Researcher: The binder covers a patch of loops and neighbouring helices on flavodoxin from Allobaculum.

The target: MNIQIVYFSASGITAKAARRLGDLTNSPVFEIEPAVPYTASDLDWTNKTSRSTLEMKKPMAPVDVKTLPDHLDCDTLLIGFPVWWYQAPSIINTFLSKVDTAGMKVAPFITSGGSGMEGVESQLERNFPKIDWKQGLRITPQTTDAQLNAWIESLN

The starting minibinder: MSDKLWKKGAQLMRFIQDLAEENDILISSRIGREAFNILMDDDIEDEDELYKKLKELIESLIEEEKAEGVPEELVEEMKKKIMKKLDEIFS

The two are predicted to dock like this:
Amino acid sequence: MNIQIVYFSASGITAKAARRLGDLTNSPVFEIEPAVPYTASDLDWTNKTSRSTLEMKKPMAPVDVKTLPDHLDCDTLLIGFPVWWYQAPSIINTFLSKVDTAGMKVAPFITSGGSGMEGVESQLERNFPKIDWKQGLRITPQTTDAQLNAWIESLN
Amino acid sequence: MSDKLWKKGAQLMRFIQDLAEENDILISSRIGREAFNILMDDDIEDEDELYKKLKELIESLIEEEKAEGVPEELVEEMKKKIMKKLDEIFS
Repeated sequence: MNIQIVYFSASGITAKAARRLGDLTNSPVFEIEPAVPYTASDLDWTNKTSRSTLEMKKPMAPVDVKTLPDHLDCDTLLIGFPVWWYQAPSIINTFLSKVDTAGMKVAPFITSGGSGMEGVESQLERNFPKIDWKQGLRITPQTTDAQLNAWIESLN
Repeated sequence: MSDKLWKKGAQLMRFIQDLAEENDILISSRIGREAFNILMDDDIEDEDELYKKLKELIESLIEEEKAEGVPEELVEEMKKKIMKKLDEIFS
């Protein structure tokens, strides 16, 4: 199994989970960065006109990405993100629209305090039906290395 | 809907999310998507209509948590807290 980890992180929580996975699997980690960083006010989902709220009104509309990887050299892609309005952030949809995942297994991981995987997985499968989606994982500070390794082994 | 009505609904959803996290309960995407659809509905201009839709959402949430096997005592306590918050927001 040849793993590439990619992630978007607004507050650093997903970045920490992605680095942990990279260390456990000895695999490369790539950050999906917006061209313009999110501020705290941009992330206020209780504000109807905050940047994150407006993006989630049109979740398939492109979000400018700072860089894309030249090439994903893997058979297994782990893609991590926080959950916005019980969905993947728009930047994840943009990333997946711009990269070639042919021949890859793709598994999402999320760092949500109160949202589960099932709805995020359904949304991703609906929006990208040609991607070979595998079972995702919700990662918390309580998630053990044994649980992470078991999840990774299940992707084989 | 207006910014005022949006903030009321978002306040409730923030409270529900925090309460769920405090009790190690996950909110289903179905409930979350319904909340989003309510808040994005530009035809909701009436505070009473928004209240009714949010109350229905709360009842759906509680029924799902019962079906997921959350203890009845916890579910009823959560319902009480959430309904109190709803009434407080719309007072």

What does that surface offer?

Modeller: The target presents aromatic W45, W85 and Y86, a glycine-rich loop from G113 to G116, and a helix bearing M56 and K57. The binder meets them with its first two helices and the connecting loop. All structures and binding effects here are computed, not measured. Each mutant is compared with the baseline, the best design so far.

Researcher: The binder's M13 rests on target W45, and its L26 on target G114 and R138. Would M13L+L26K tighten or loosen the grip?

Modeller: Loosen it greatly, by prediction. No reliable bound arrangement emerges. Lysine near target R138 may be repelled, though the substitutions aren't separated here.

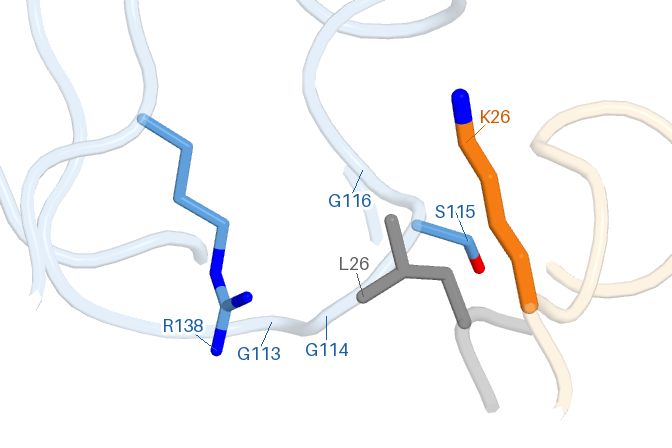
Binder L26K beside target G113 to G116 and R138, with the old side chain gray, the new one orange and target residues blue. These views use one predicted model apiece and draw its polar contacts as dashes; a bond that most other predictions lack is treated as absent in the text.

Researcher: Binder W6 hydrogen-bonds to target T46's backbone and touches N47, K48, T53 and W85. Binder M13 meets target W45, and E21 meets G113. Where does W6F+M13L+E21R stand?

Modeller: Ahead in the predictions, so it becomes the baseline. F6 loses the hydrogen bond but keeps most of the packing, L13 reaches both target W45 and W85, and R21 only grazes G113. Better hydrophobic fit may contribute. Since M13L is tolerated here, L26K probably caused the earlier loss.

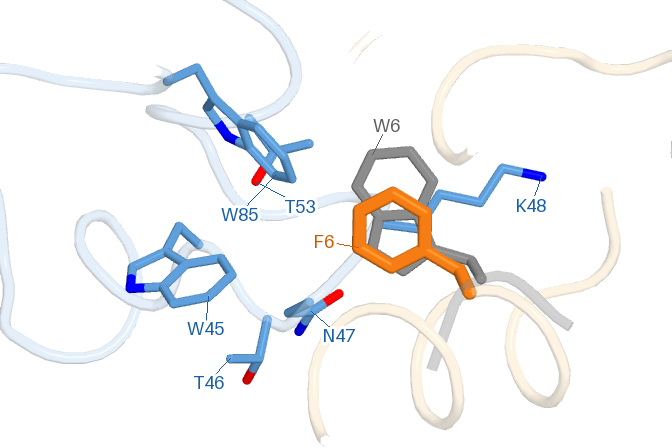
Binder W6F among target W45, T46, N47, K48, T53 and W85.

Researcher: Binder D3 brushes target K48 and T49, while V75, in the fourth helix, has no lasting contact. Does D3E+V75A weaken the interaction?

Modeller: No, the modelled interaction is essentially unaffected, and the baseline stays. E3 skims target N47. Binder D42 gains a salt bridge to target K48 while packing on W85 thins, changes that may offset each other.

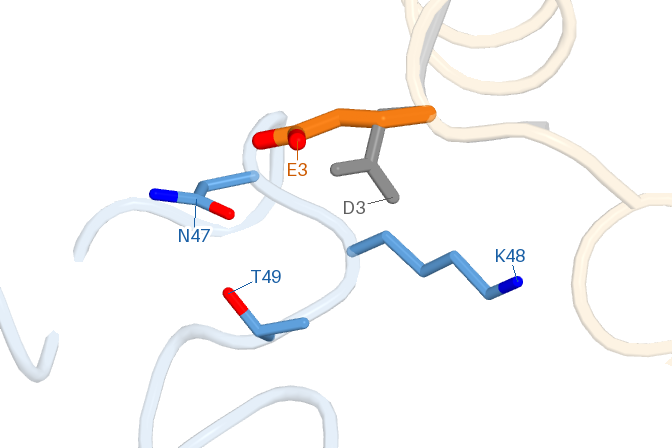
Binder D3E near target N47, K48 and T49.

Researcher: Binder R14 lies against target W45, and second-helix F36 against M56 and W85. What does R14L+F36M do to binding?

Modeller: It sharply weakens predicted binding. L14 still meets target W45, but M36 keeps only W85. Binder L13 also loses target W85, and Q17 its hydrogen bond to Y86. The aromatic patch seems less well covered, though either substitution could be responsible.

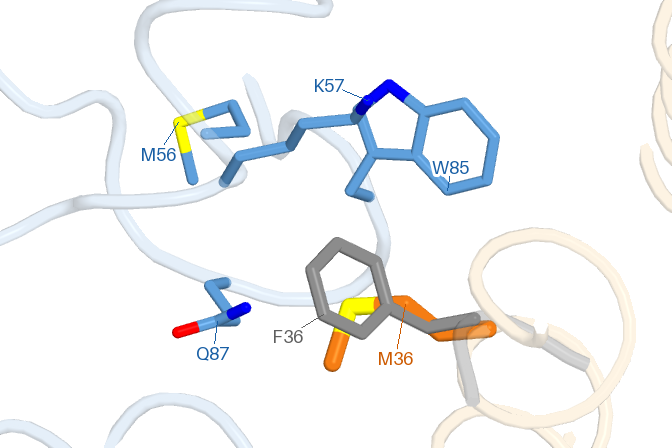
Binder F36M with target M56, K57, W85 and Q87.

Researcher: Binder F6 sits against target T46, N47, K48 and W85, and F36 against M56 and W85. Is F6N+F36I something I'd regret ordering?

Modeller: Probably; predicted binding gets much worse, with no dependable placement of the binder. Replacing both rings with smaller side chains, one polar, plausibly leaves too little packing around target W85.

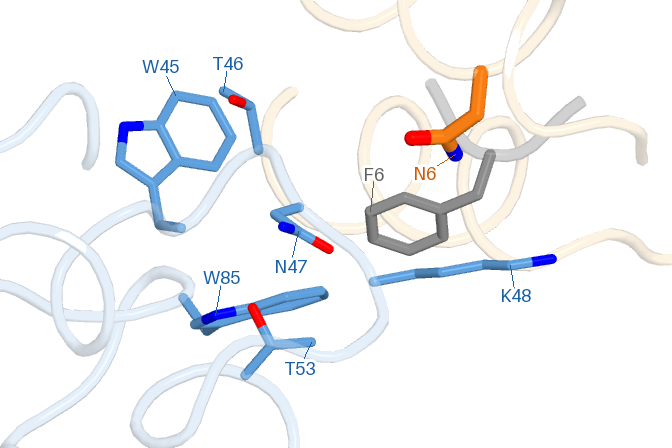
Binder F6N beside target W45 to K48, T53 and W85.

Researcher: Might F36R alone, replacing that ring against target M56 and W85, be expected to bind more poorly?

Modeller: No; it should bind better, and it becomes the baseline. R36 still packs against target W85 and adds a hydrogen bond to M56's backbone. Arginine's long stem and polar tip apparently suit this spot, offering a bond that phenylalanine, methionine and isoleucine side chains cannot make.

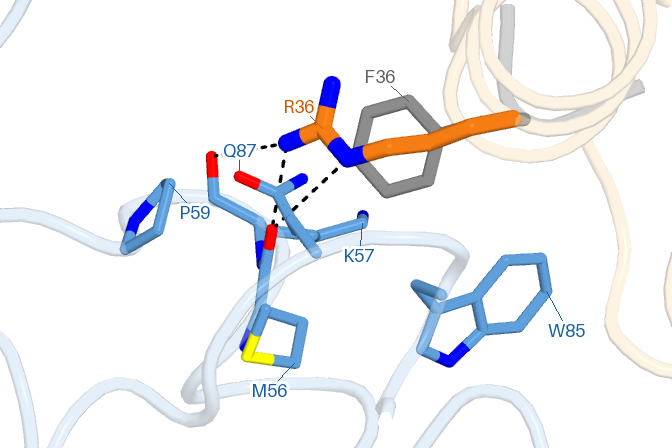
Binder F36R with target M56, K57, P59, W85 and Q87.

Researcher: In the binder's loop, I25 has no stable contact, and I27 shares a backbone hydrogen bond with target G114. Would I25R+I27Y tighten or loosen the grip?

Modeller: Loosen it, the predictions say. R25 finds no partner, and Y27 loses the bond, scarcely reaching target G114. Either substitution might shift the loop, and backbone pairing needs precise geometry.

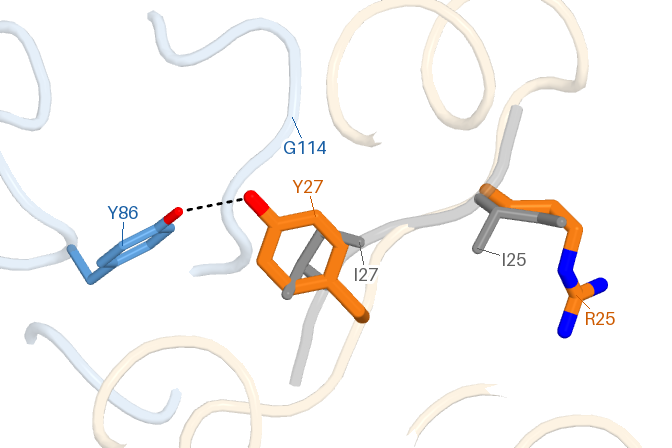
Binder I27Y and I25R near target Y86 and G114.

Researcher: Binder L13 contacts target W45, and Q17 both touches and hydrogen-bonds to Y86. Where does L13V+Q17F stand?

Modeller: Behind the baseline, as modelled. V13 keeps target W45, and F17 lies against Y86 and G114 without the hydrogen bond. Extra ring contact may not repay that loss, though the shorter valine could also matter.

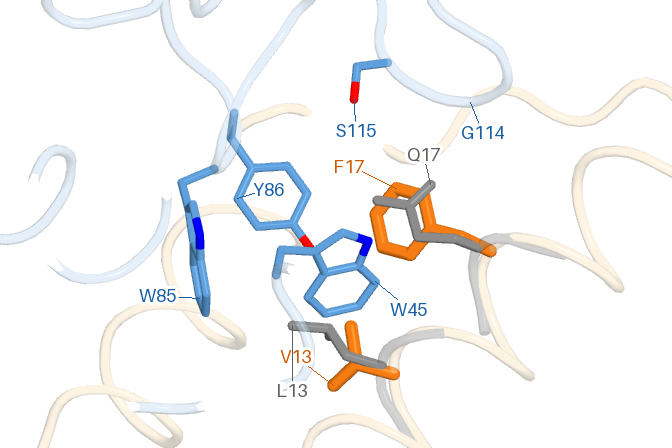
Binder Q17F and L13V with target W45, W85, Y86, G114 and S115.

Researcher: Binder S29 hydrogen-bonds to target E118, and G32 lightly touches Y86. Does S29L+G32Q weaken the interaction?

Modeller: Yes, the computed interaction is far weaker. L29 trades its bond for contact with target G119, while Q32 meets Y86 and bonds to S115. However, binder L26 and I27 lose their hold on target G114. The added bulk probably pushes the loops apart.

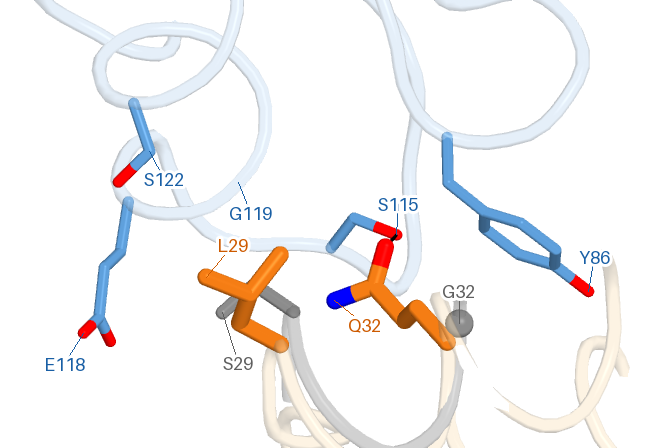
Binder S29L and G32Q near target Y86, S115, E118, G119 and S122.

Researcher: Binder S29 has that bond to target E118, and M40 lies against M56, K57 and W85. What does S29G+M40F do?

Modeller: It strengthens predicted binding and is carried forward. F40 keeps those partners and adds target T53, while G29 just brushes E118 and G119. Binder L13 regains target W85, and L26 reaches G116. The ring may fill its space better, or glycine may ease the approach. Serine's bond looks dispensable.

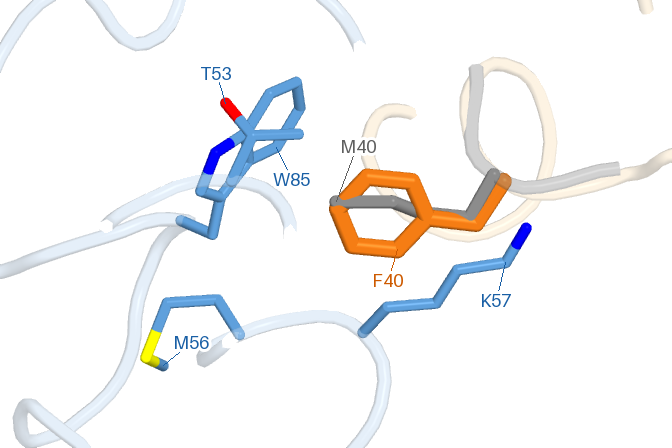
Binder M40F against target T53, M56, K57 and W85.

Researcher: Neither the binder's first-helix L12 nor its third-helix K53 has a persistent target contact. Would I regret ordering L12V+K53G?

Modeller: No, it improves modelled binding and becomes the baseline. Neither new residue engages the target, yet binder Q17 and I27 gain packing on target Y86, and L26 on S115. The effect may be indirect; the contacts don't reveal how it arises.

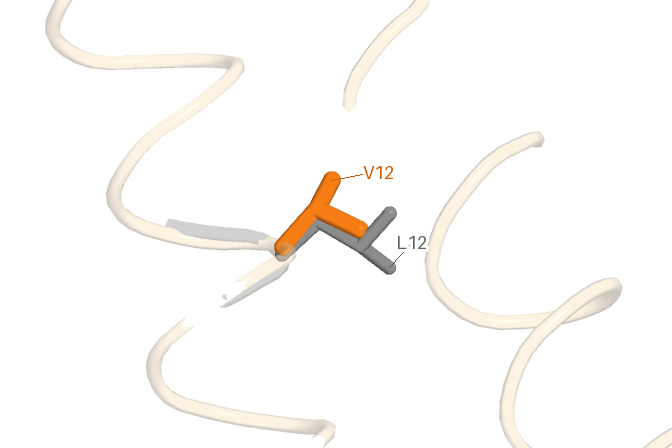
Binder L12V, with no target residue close enough to draw.

Researcher: Binder A35 nestles against target Y86. Might A35I bind more poorly?

Modeller: No; predicted binding is similar, so alanine stays. I35 adds target W85, but binder R36 loses its bond to target M56, and R21 its contact with G113. Gains and losses seem to cancel.

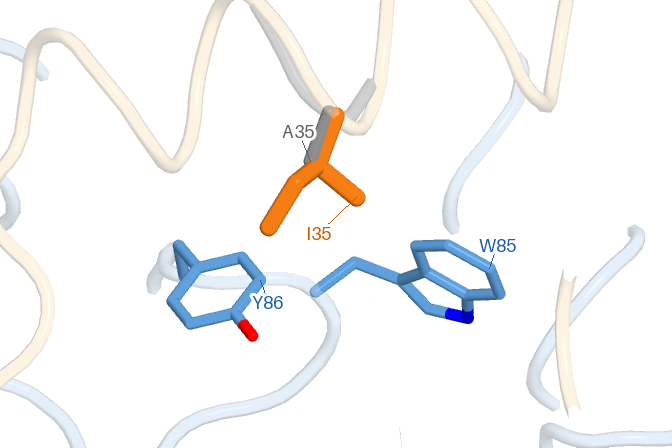
Binder A35I beside target W85 and Y86.

Researcher: Binder N23, in the first helix, makes no regular target contact. Would N23H tighten or loosen the grip?

Modeller: Neither, by prediction, and it isn't kept. H23 also stays clear of the target. Binder G29 gains a backbone hydrogen bond to target E118, without evident benefit.

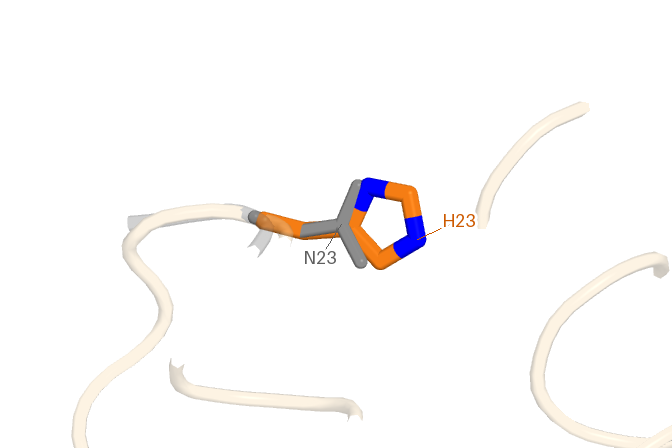
Binder N23H, with no target residue near enough to show.

Researcher: Binder E47 and K55 in the third helix, and D87 in the fourth, lack steady target contacts. Where does E47D+K55E+D87N stand?

Modeller: Level with the baseline in the predictions, so nothing carries over. The replacements don't engage the target either, which probably explains why the charge changes matter little.

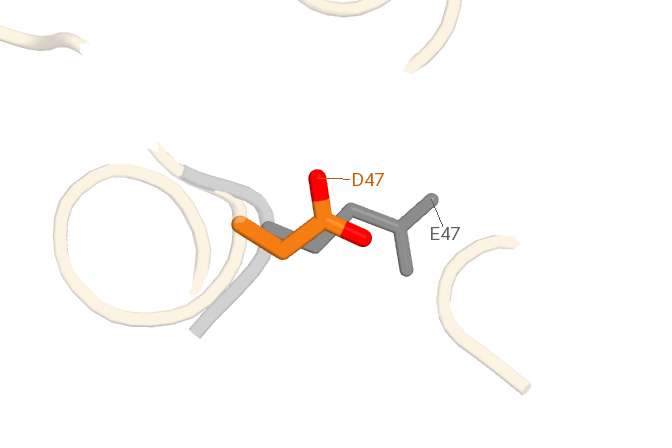
Binder E47D, with no target residue within drawing range.

Researcher: Binder K7 forms a salt bridge with target D44 and bonds to T46. Binder A10 touches target W45 and T46, and R14 touches W45. Does K7R+A10V+R14Q weaken the interaction?

Modeller: No, predicted binding barely changes, and the baseline stands. R7 loses lysine's contacts, V10 adds target W85, and Q14 keeps W45. Binder D3 gains a salt bridge to target K48, while some packing elsewhere goes. This looks like an even trade.

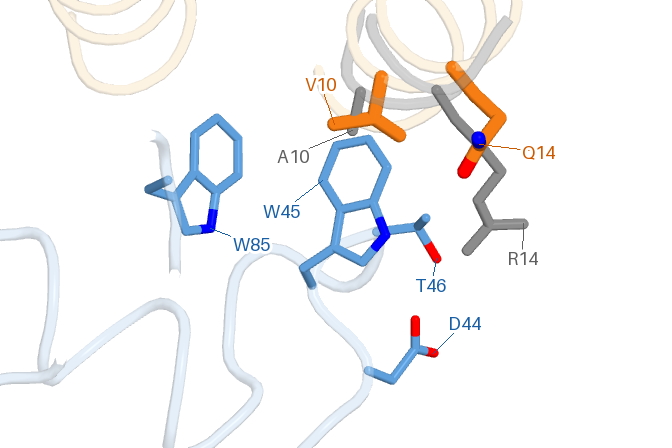
Binder A10V and R14Q with target D44, W45, T46 and W85.

Researcher: Which design comes out best overall?

Modeller: The one carrying W6F+L12V+M13L+E21R+S29G+F36R+M40F+K53G. It is predicted to bind far better than the start, with a confidently modelled interface.

Its sequence: MSDKLFKKGAQVLRFIQDLARENDILISGRIGREARNILFDDDIEDEDELYKGLKELIESLIEEEKAEGVPEELVEEMKKKIMKKLDEIFS

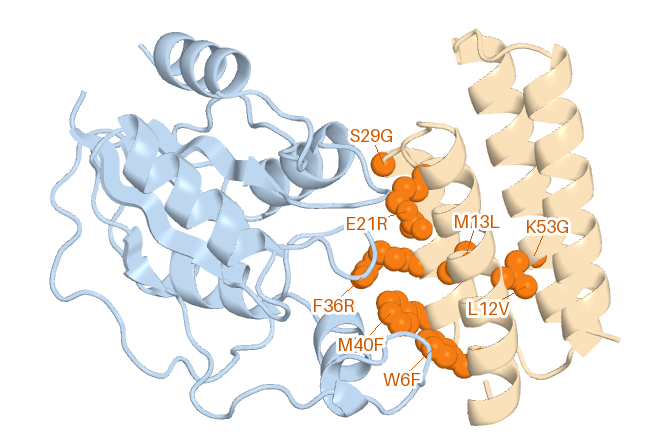
The final complex, with the target pale blue, the binder pale orange and side chains differing from the start as orange spheres.

Researcher: What does this target want from a binder?

Modeller: The predictions favor hydrophobic cover around target W85, supplied by binder F6, L13, L39 and F40, with A10, L13 and R14 against target W45. They favor arginine at binder 36, the only gain traced to a single substitution, combining packing with a bond to target M56's backbone.

The best model also keeps binder Q17 hydrogen-bonded to target Y86, and hydrophobic L26 and I27 along the glycine-rich loop, where I27 pairs backbone to backbone with target G114 and G116. Binder K7 and D42 form salt bridges with target D44 and K57.

The predictions favor keeping binder 29 and 32 small. They argue against lysine at 26, disturbing the loop at 25 and 27, removing the hydrogen-bonding group at 17, or shrinking 6 and 36 together, though each warning comes from combined substitutions. Extra contacts seem to offer little when they displace existing ones.